Changing a minibinder against an archaeal YutG/PgpA protein

The target is a YutG/PgpA domain-containing protein from Archaea, and the sequence shown may be just one domain of it.

Target sequence: MKDIVEVLRDEGITVDDIVATALELYVPHPGVETREKADAVFRRELNIALSDPNLALLIYAGILLEERGRMKMLPNLRGEDYERDLTYLIADEVLGMSIAKYIGGYKGTFEYVRYDKAKPGILSRLGPFMDDVIGGLIGGVSSNMYTRAGFS

Starting binder, a 70-residue minibinder: GEEEIEELIDELAEIVLERAGVDEDDEKYEDYKDDIKEVFRFFAVMDLSDEEEVQRMIDDLSEYIENYMR

Modelled complex:
Amino acid sequence: MKDIVEVLRDEGITVDDIVATALELYVPHPGVETREKADAVFRRELNIALSDPNLALLIYAGILLEERGRMKMLPNLRGEDYERDLTYLIADEVLGMSIAKYIGGYKGTFEYVRYDKAKPGILSRLGPFMDDVIGGLIGGVSSNMYTRAGFS
Amino acid sequence: GEEEIEELIDELAEIVLERAGVDEDDEKYEDYKDDIKEVFRFFAVMDLSDEEEVQRMIDDLSEYIENYMR
């Protein structure tokens, strides 16, 4: 059985890329006062999230949507519209926001918005579905990094 | 209408920041307000008439910002 970390790596997205991207916007706070502490706490929370089969399936759905969009095979969507940021096409945002909310609740969705605006690291290089999926993952996990920094 | 929804979203974001203790003079106020409005705007697509859910959004966002993002 291939886990979601291996699937992401095959798509060119490593755990290291995700962590580095997240830490571009991290805010020093008790429990994560240094980049080294934030790295450790974020990786712990990321591992917890990626071990959840529901989240793995949501991420995988984004991977499949990105692949089919790139091949212009998405239903009800003209091929040229896939790569355009159309104001009425919000499915990628719904997926990303749902991932963030699943992981971190409304605090996760707040963080998702922060990362989606700035698009640090790999978020500026990903396609329309995957930038929202990974943004939602980072947002949700980052929100838990702060609130769970004191947990062992 | 859209104008009425946007006014509600603006008001809800201000309530969150007020409860979080973020003053209008705070350098982060406008950025956080924009971020909070995006959260509410997203859920307005689905439905903001559920008063219990809106209250949970206000509680969760204000508590997080107060304790971790100020």

The site is a mostly helical surface running from target I90 to K117, joined by target S143, Y146 and T147 and the loop residues V27 and H29. It mixes hydrophobic and charged side chains, and the binder meets it mainly with its second and third helices. Every structure and effect on binding described here is computed, not measured. Each round makes replacements in the baseline, the best design up to that point.

1. In the binder's second helix, E38 rests against target V113, while R41 has no lasting contact with the target. Does E38D+R41Y help, hurt or leave binding alone? It is predicted to hurt, and the baseline stays. D38 keeps V113 and adds a salt bridge to target K117, while Y41 finds no partner. The contacts do not explain the loss, and neither replacement can be blamed alone.

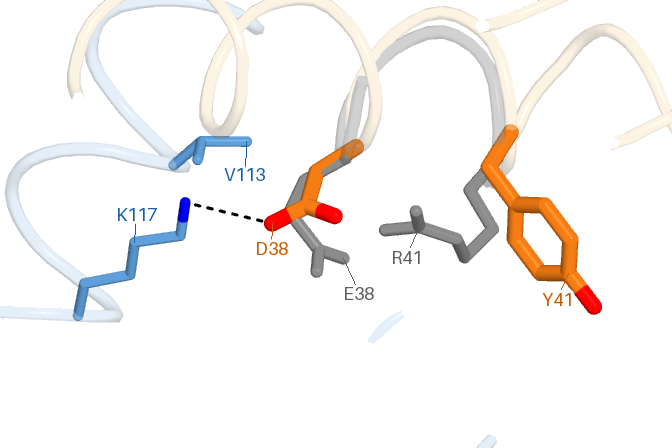
E38D+R41Y near target V113 and K117, with old side chains in gray, new ones in orange and target residues in blue. Each close-up shows one of several predicted models, with close polar atoms joined by dashes; the text counts only contacts that most of the models share.

2. Binder D31, also in the second helix, only grazes target K117. True or false: D31L would raise affinity. False; predicted affinity stays about level, and D31 remains. L31 makes no stable contact with the target, so this position probably lies too far out for a hydrophobic side chain to gain anything.

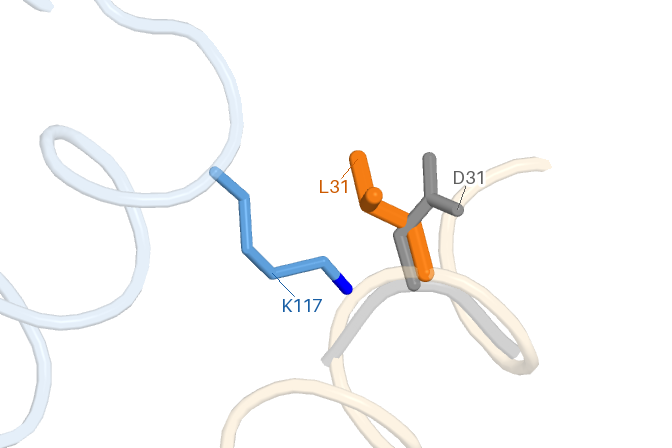
D31L shown with target K117.

3. Binder D60 lies against target Y106 from the third helix. Is the binder improved by D60E? It appears not; computed binding hardly changes, and the baseline stands. The longer E60 keeps the contact and adds a hydrogen bond to the backbone of Y106. Such a bond may gain little because it replaces bonds to water.

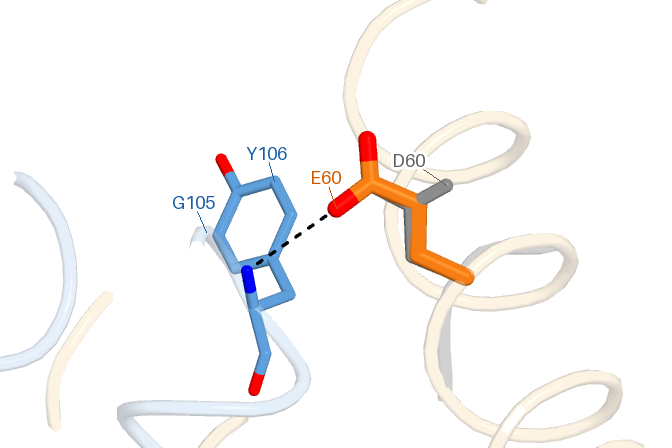
D60E beside target G105 and Y106.

4. Binder V39, in the second helix, contacts target T109, and binder D60 contacts target Y106. How would you rate V39A+D60G? It hurts predicted binding and is dropped. A39 only brushes target T109 and V113, and G60 loses its contact. Binder Y32 leaves target F110 and binder M69 leaves target R114, although binder E53 gains a salt bridge to target K101. Smaller side chains probably loosen the fit, and glycine may also weaken the helix.

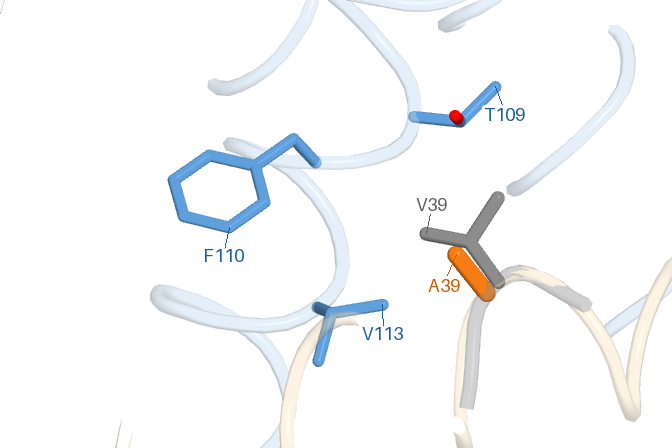
V39A with target T109, F110 and V113.

5. Binder F42 spreads from the second helix over target E93, V94 and M97, while binder E38 meets target V113. True or false: E38D+F42Q would strengthen binding. False; the prediction is about the same, so the baseline holds. Q42 keeps only M97, and D38 again bridges to target K117. Binder E53 also pairs with target K101, while binder M69 loses target R114. The new salt bridges may offset lost packing, or the ring at 42 may contribute little.

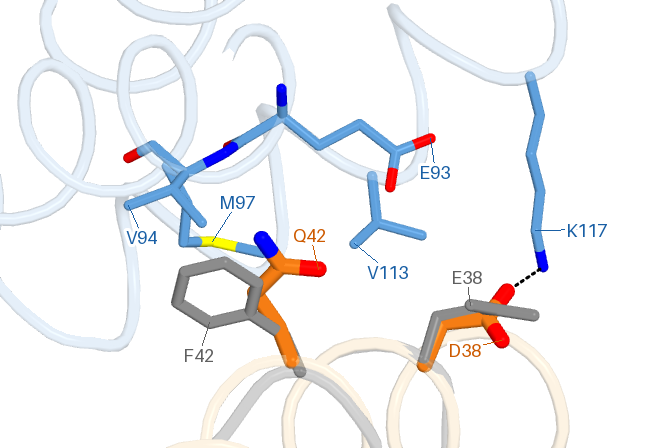
E38D+F42Q with target E93, V94, M97, V113 and K117.

6. Binder L61, in the third helix, sits against target Y106. Does L61Y make a better binder? It appears not; modelled binding worsens, and leucine stays. Y61 keeps Y106, reaches target F110 and forms a hydrogen bond to target T109, and binder V39 gains target V113. However, binder Y32 loses F110 and binder F43 loses target K101. The larger ring may make its contacts at the cost of displacing its neighbors.

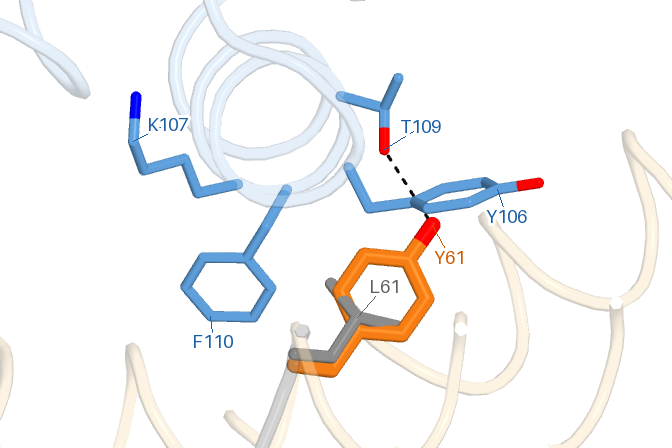
L61Y among target Y106, K107, T109 and F110.

7. Binder D35, in the second helix, touches target F110 and V113 and forms a salt bridge with target K117. Binder S62, in the third, has no regular target contact. Is D35I+S62A helpful, harmful or neutral? It helps in the prediction and becomes the baseline. I35 lies against target F110, V113, R114 and K117, and binder E38 takes over the salt bridge. Isoleucine plausibly suits this hydrophobic patch better than a carboxylate. A62 makes no target contact but may steady its helix, so the credit cannot be divided.

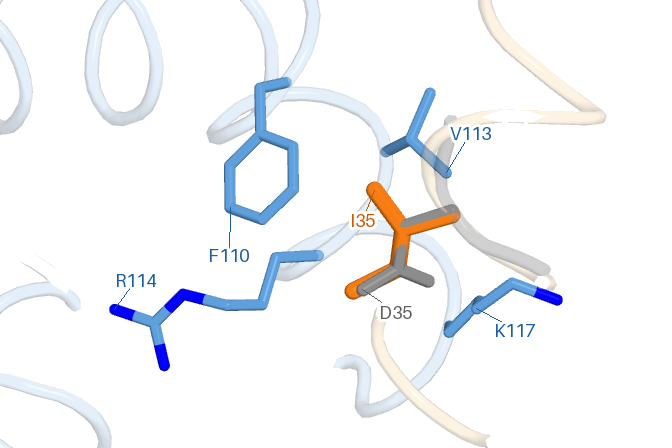
D35I against target F110, V113, R114 and K117.

8. Binder A44, in the second helix, makes no sustained contact with the target. True or false: A44L would boost affinity. True; predicted affinity rises, and L44 joins the baseline. Leucine makes no such contact either, but binder F42 now meets target E93 and binder M46 meets target I90. The effect seems indirect, perhaps through packing within the binder that adjusts this end of the helix.

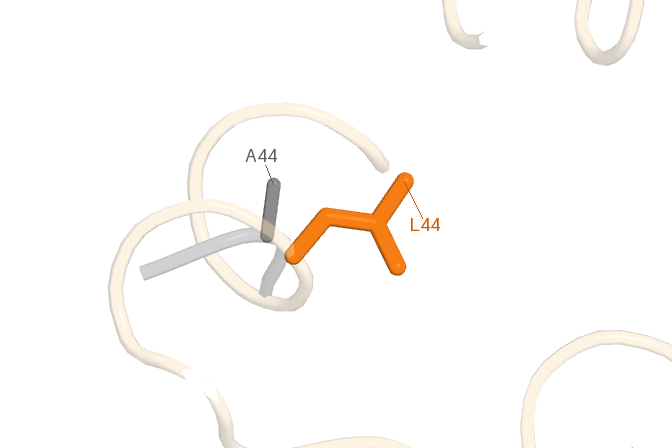
A44L, with no target residue near enough to be drawn.

9. Binder M69, in the loop after the third helix, contacts target V27, F110 and R114. Is M69F an improvement? It appears not; predicted binding becomes far worse, and M69 is kept. F69 holds those partners and adds target E111 and Y146, but binder Y32, F42 and M46 lose target F110, E93 and I90, respectively. A rigid ring may shift the whole binder where flexible methionine can adapt.

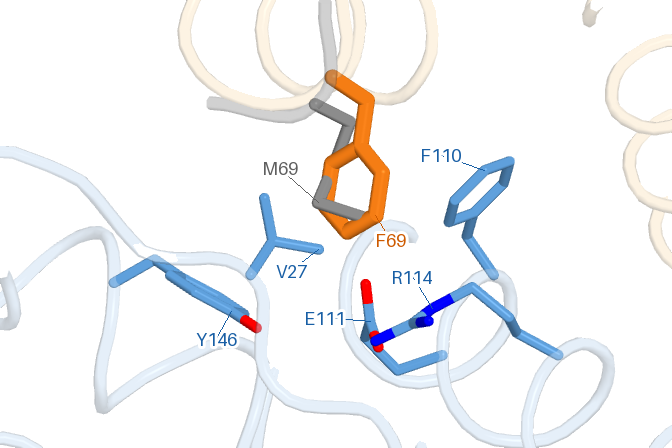
M69F with target V27, F110, E111, R114 and Y146.

10. Binder F43, in the second helix, nestles among target M97, K101, Y106 and T109, and binder I65, in the third, touches target F110. What does F43L+I65Y do to binding? It is predicted to hurt badly and is discarded. L43 keeps only Y106, Y65 has no stable target contact, and binder M46 loses target I90. Leucine probably underfills the space left by phenylalanine, while tyrosine may not fit at 65. Either could drive the loss.

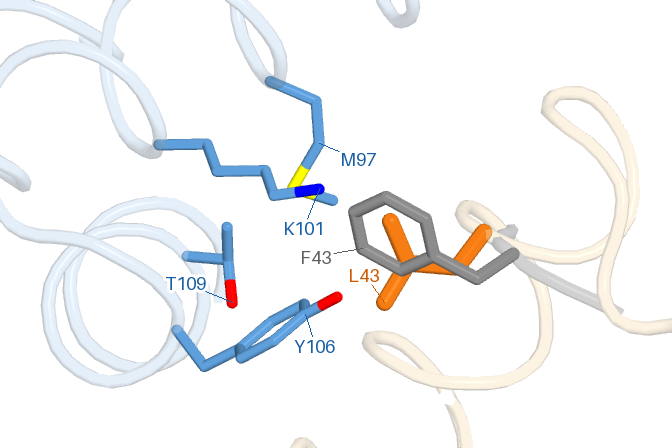
F43L with target M97, K101, Y106 and T109.

11. Binder F43 occupies that same pocket, and binder M57 meets target Y106 from the third helix. True or false: F43Y+M57V would tighten binding. False; computed affinity falls, so the baseline is unchanged. V57 still contacts Y106, but Y43 only skims it and leaves the other pocket residues. Binder F42 and M46 also lose target E93 and I90. The pocket may not accommodate the added hydroxyl, although valine, a poorer helix former than methionine, could contribute.

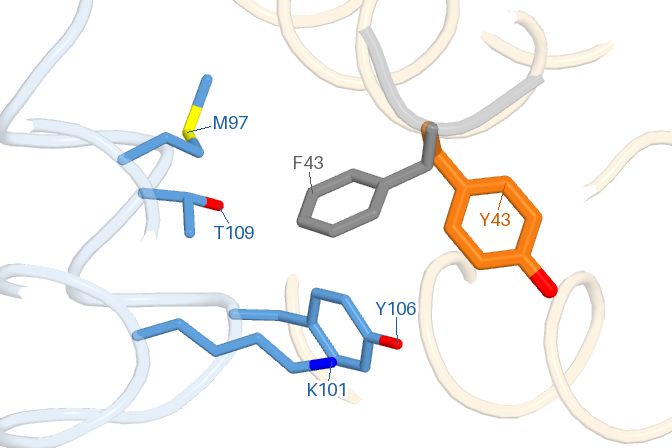
F43Y beside target M97, K101, Y106 and T109.

12. Binder E38 now touches target V113 and bridges to target K117, but also lies close to the negatively charged target D116. Binder V45, further along the helix, has no lasting target contact. Is the binder improved by E38G+V45R? It appears so; predicted binding strengthens, and this becomes the baseline. G38 scarcely reaches V113, and R45 has no fixed partner. Relief of repulsion from D116 may outweigh the lost salt bridge, or arginine may suit position 45 better than valine.

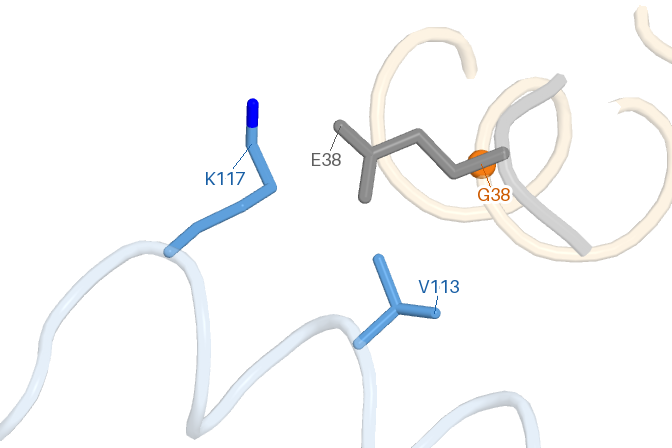
E38G near target V113 and K117.

13. Neither binder R19, in the first helix, nor binder D47, in the loop after the second, holds a contact with the target. Will R19K+D47G help, hurt or be neutral? It is predicted to help, and both replacements are carried forward. Neither new residue engages the target, and binder M46 loses target I90, so the contacts do not explain the gain. Glycine might let the loop turn more easily.

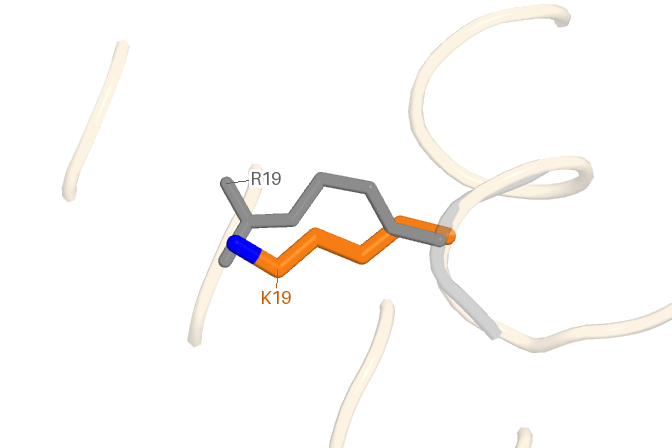
R19K, with no target residue close enough to appear.

14. Binder Y32, in the second helix, touches target F110. Binder Y64, in the third, contacts target K107, F110, E111, S143, Y146 and T147, with a hydrogen bond to E111. True or false: Y32I+Y64L would increase affinity. False; modelled affinity drops, and both tyrosines stay. I32 retains F110, but L64 keeps only K107 and F110. Binder D60 and L61 lose target Y106, and binder Y68 loses target H29. New contacts, including a salt bridge from binder E63 to K107, apparently cannot make up for the missing tyrosines.

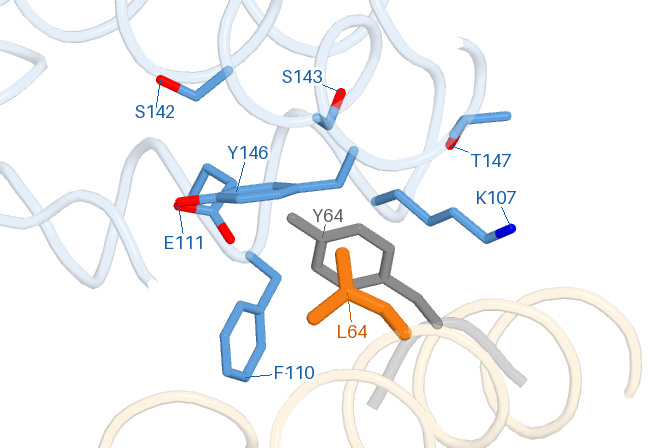
Y64L with target K107, F110, E111, S142, S143, Y146 and T147.

15. Binder I35 lies against target F110, V113, R114 and K117, and binder L61 now touches both target Y106 and F110. Does I35M+L61Y improve the design? It appears not; binding is expected to worsen, and the baseline stays. Both positions keep their partners, and Y61 again forms a hydrogen bond to target T109. Since L61Y alone was unfavorable in round 6, its bulk is a reasonable suspect, though the effect of M35 remains unknown.

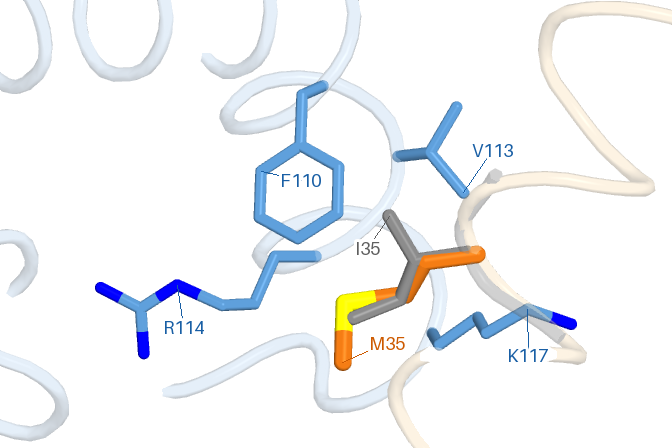
I35M against target F110, V113, R114 and K117.

16. Binder F42 covers target E93, V94 and M97, and binder N67, late in the third helix, has a backbone hydrogen bond with target H29. How does F42H+N67Q rate? It is neutral in the prediction and is not adopted. H42 keeps the same partners and forms a hydrogen bond to E93, Q67 only brushes H29, and binder R45 reaches target I90. Together with round 5, this suggests that position 42 tolerates polar side chains, though compensation is possible in both rounds.

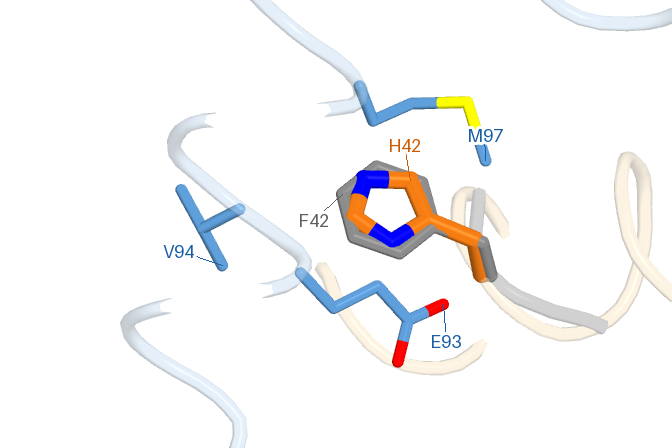
F42H over target E93, V94 and M97.

17. Binder F43 sits among target M97, K101, Y106 and T109, with binder M57 also against Y106. True or false: F43R+M57Q would improve affinity. False; predicted affinity goes down, and the pair is set aside. Q57 keeps its contact, whereas R43 is left with a glancing touch on Y106. A charged side chain seems ill suited to a largely hydrophobic pocket bordered by lysine, although glutamine may share the blame.

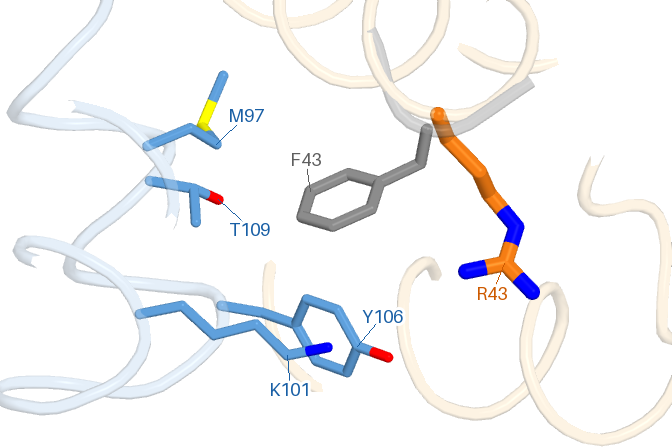
F43R with target M97, K101, Y106 and T109.

18. Binder I35 and M69 both contact target F110 and R114. I35 also reaches target V113 and K117, and M69 reaches target V27. Is the binder better with I35M+M69Q? It appears not; computed binding weakens, and the baseline remains. M35 loses K117, and Q69 holds no target contact. Binder V39 leaves V113, and binder Y68 leaves target H29 and T147. Polar glutamine probably fails to secure the binder's tail, but M35 could also play a part.

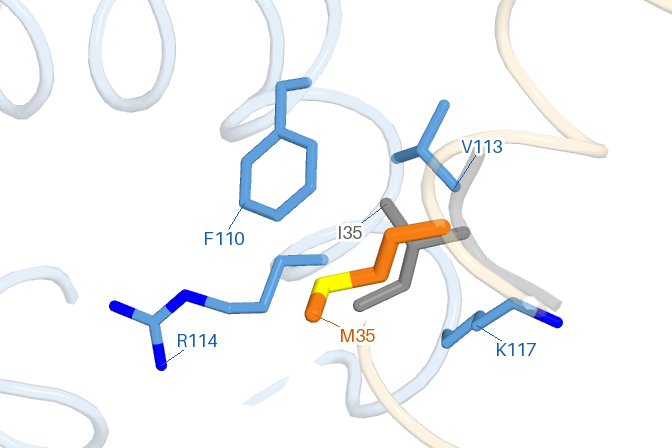
I35M beside target F110, V113, R114 and K117.

19. Binder F43 fills the pocket by target M97 and Y106, while binder Y64 stretches from target K107 to Y146 and forms a hydrogen bond to target E111. Does F43L+Y64E help, hurt or change nothing? It is predicted to hurt greatly and is not kept. L43 retains only Y106. E64 keeps target K107, F110 and E111, but puts a negative charge beside E111. Binder E63 gains a salt bridge to K107, while binder Y32, L61 and Y68 each lose a target partner. Lost aromatic packing and charge repulsion probably combine.

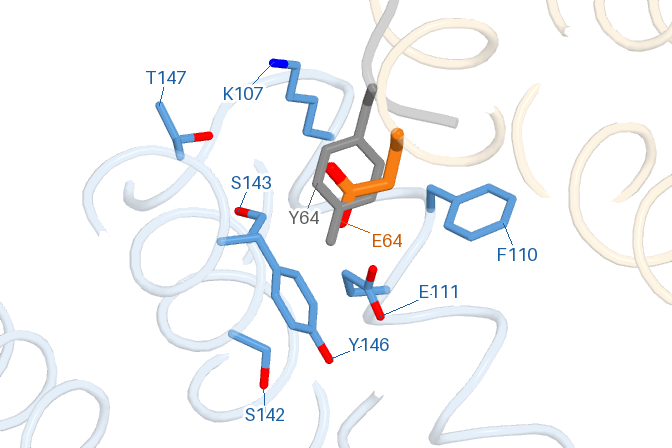
Y64E among target K107, F110, E111, S142, S143, Y146 and T147.

The best design overall comes from round 13 and carries R19K+D35I+E38G+A44L+V45R+D47G+S62A. It is predicted to bind far better than the starting design, and its interface is modelled with confidence.

Final binder sequence: GEEEIEELIDELAEIVLEKAGVDEDDEKYEDYKDIIKGVFRFFLRMGLSDEEEVQRMIDDLAEYIENYMR

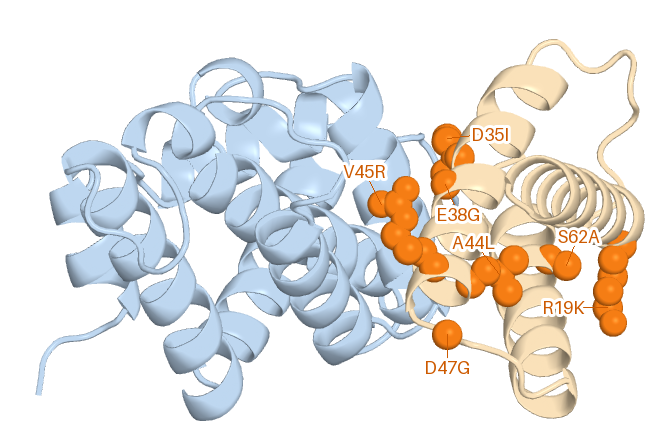
The whole final complex, with the target in pale blue, the binder in pale orange and the side chains that differ from the start as orange spheres.

The predictions favor a close hydrophobic fit around target F110 and Y106. Binder Y32, I35, I36, L61, Y64, I65 and M69 surround F110, while binder F43, E53, M57, D60 and L61 meet Y106. On the binder, phenylalanine is favored at 43 to fill the pocket by target M97, and tyrosine at 64 to combine broad packing with a hydrogen bond to target E111. Every round that replaced either was predicted to be worse, though always with a second replacement present.

The predictions also favor isoleucine at binder position 35, leucine at 61 and a flexible, hydrophobic methionine at 69. Binder position 42 appears more forgiving, and 60 accepts either acidic residue. Replacements with no direct target contact can matter too, as A44L shows.

What the predictions discourage is aromatic bulk at binder positions 61 and 69 and, less certainly, shrinking 39 and 60 together or placing acidic side chains near target E111 or D116. An added hydrogen bond or salt bridge is no assurance of better predicted binding, particularly when the surrounding packing is disturbed.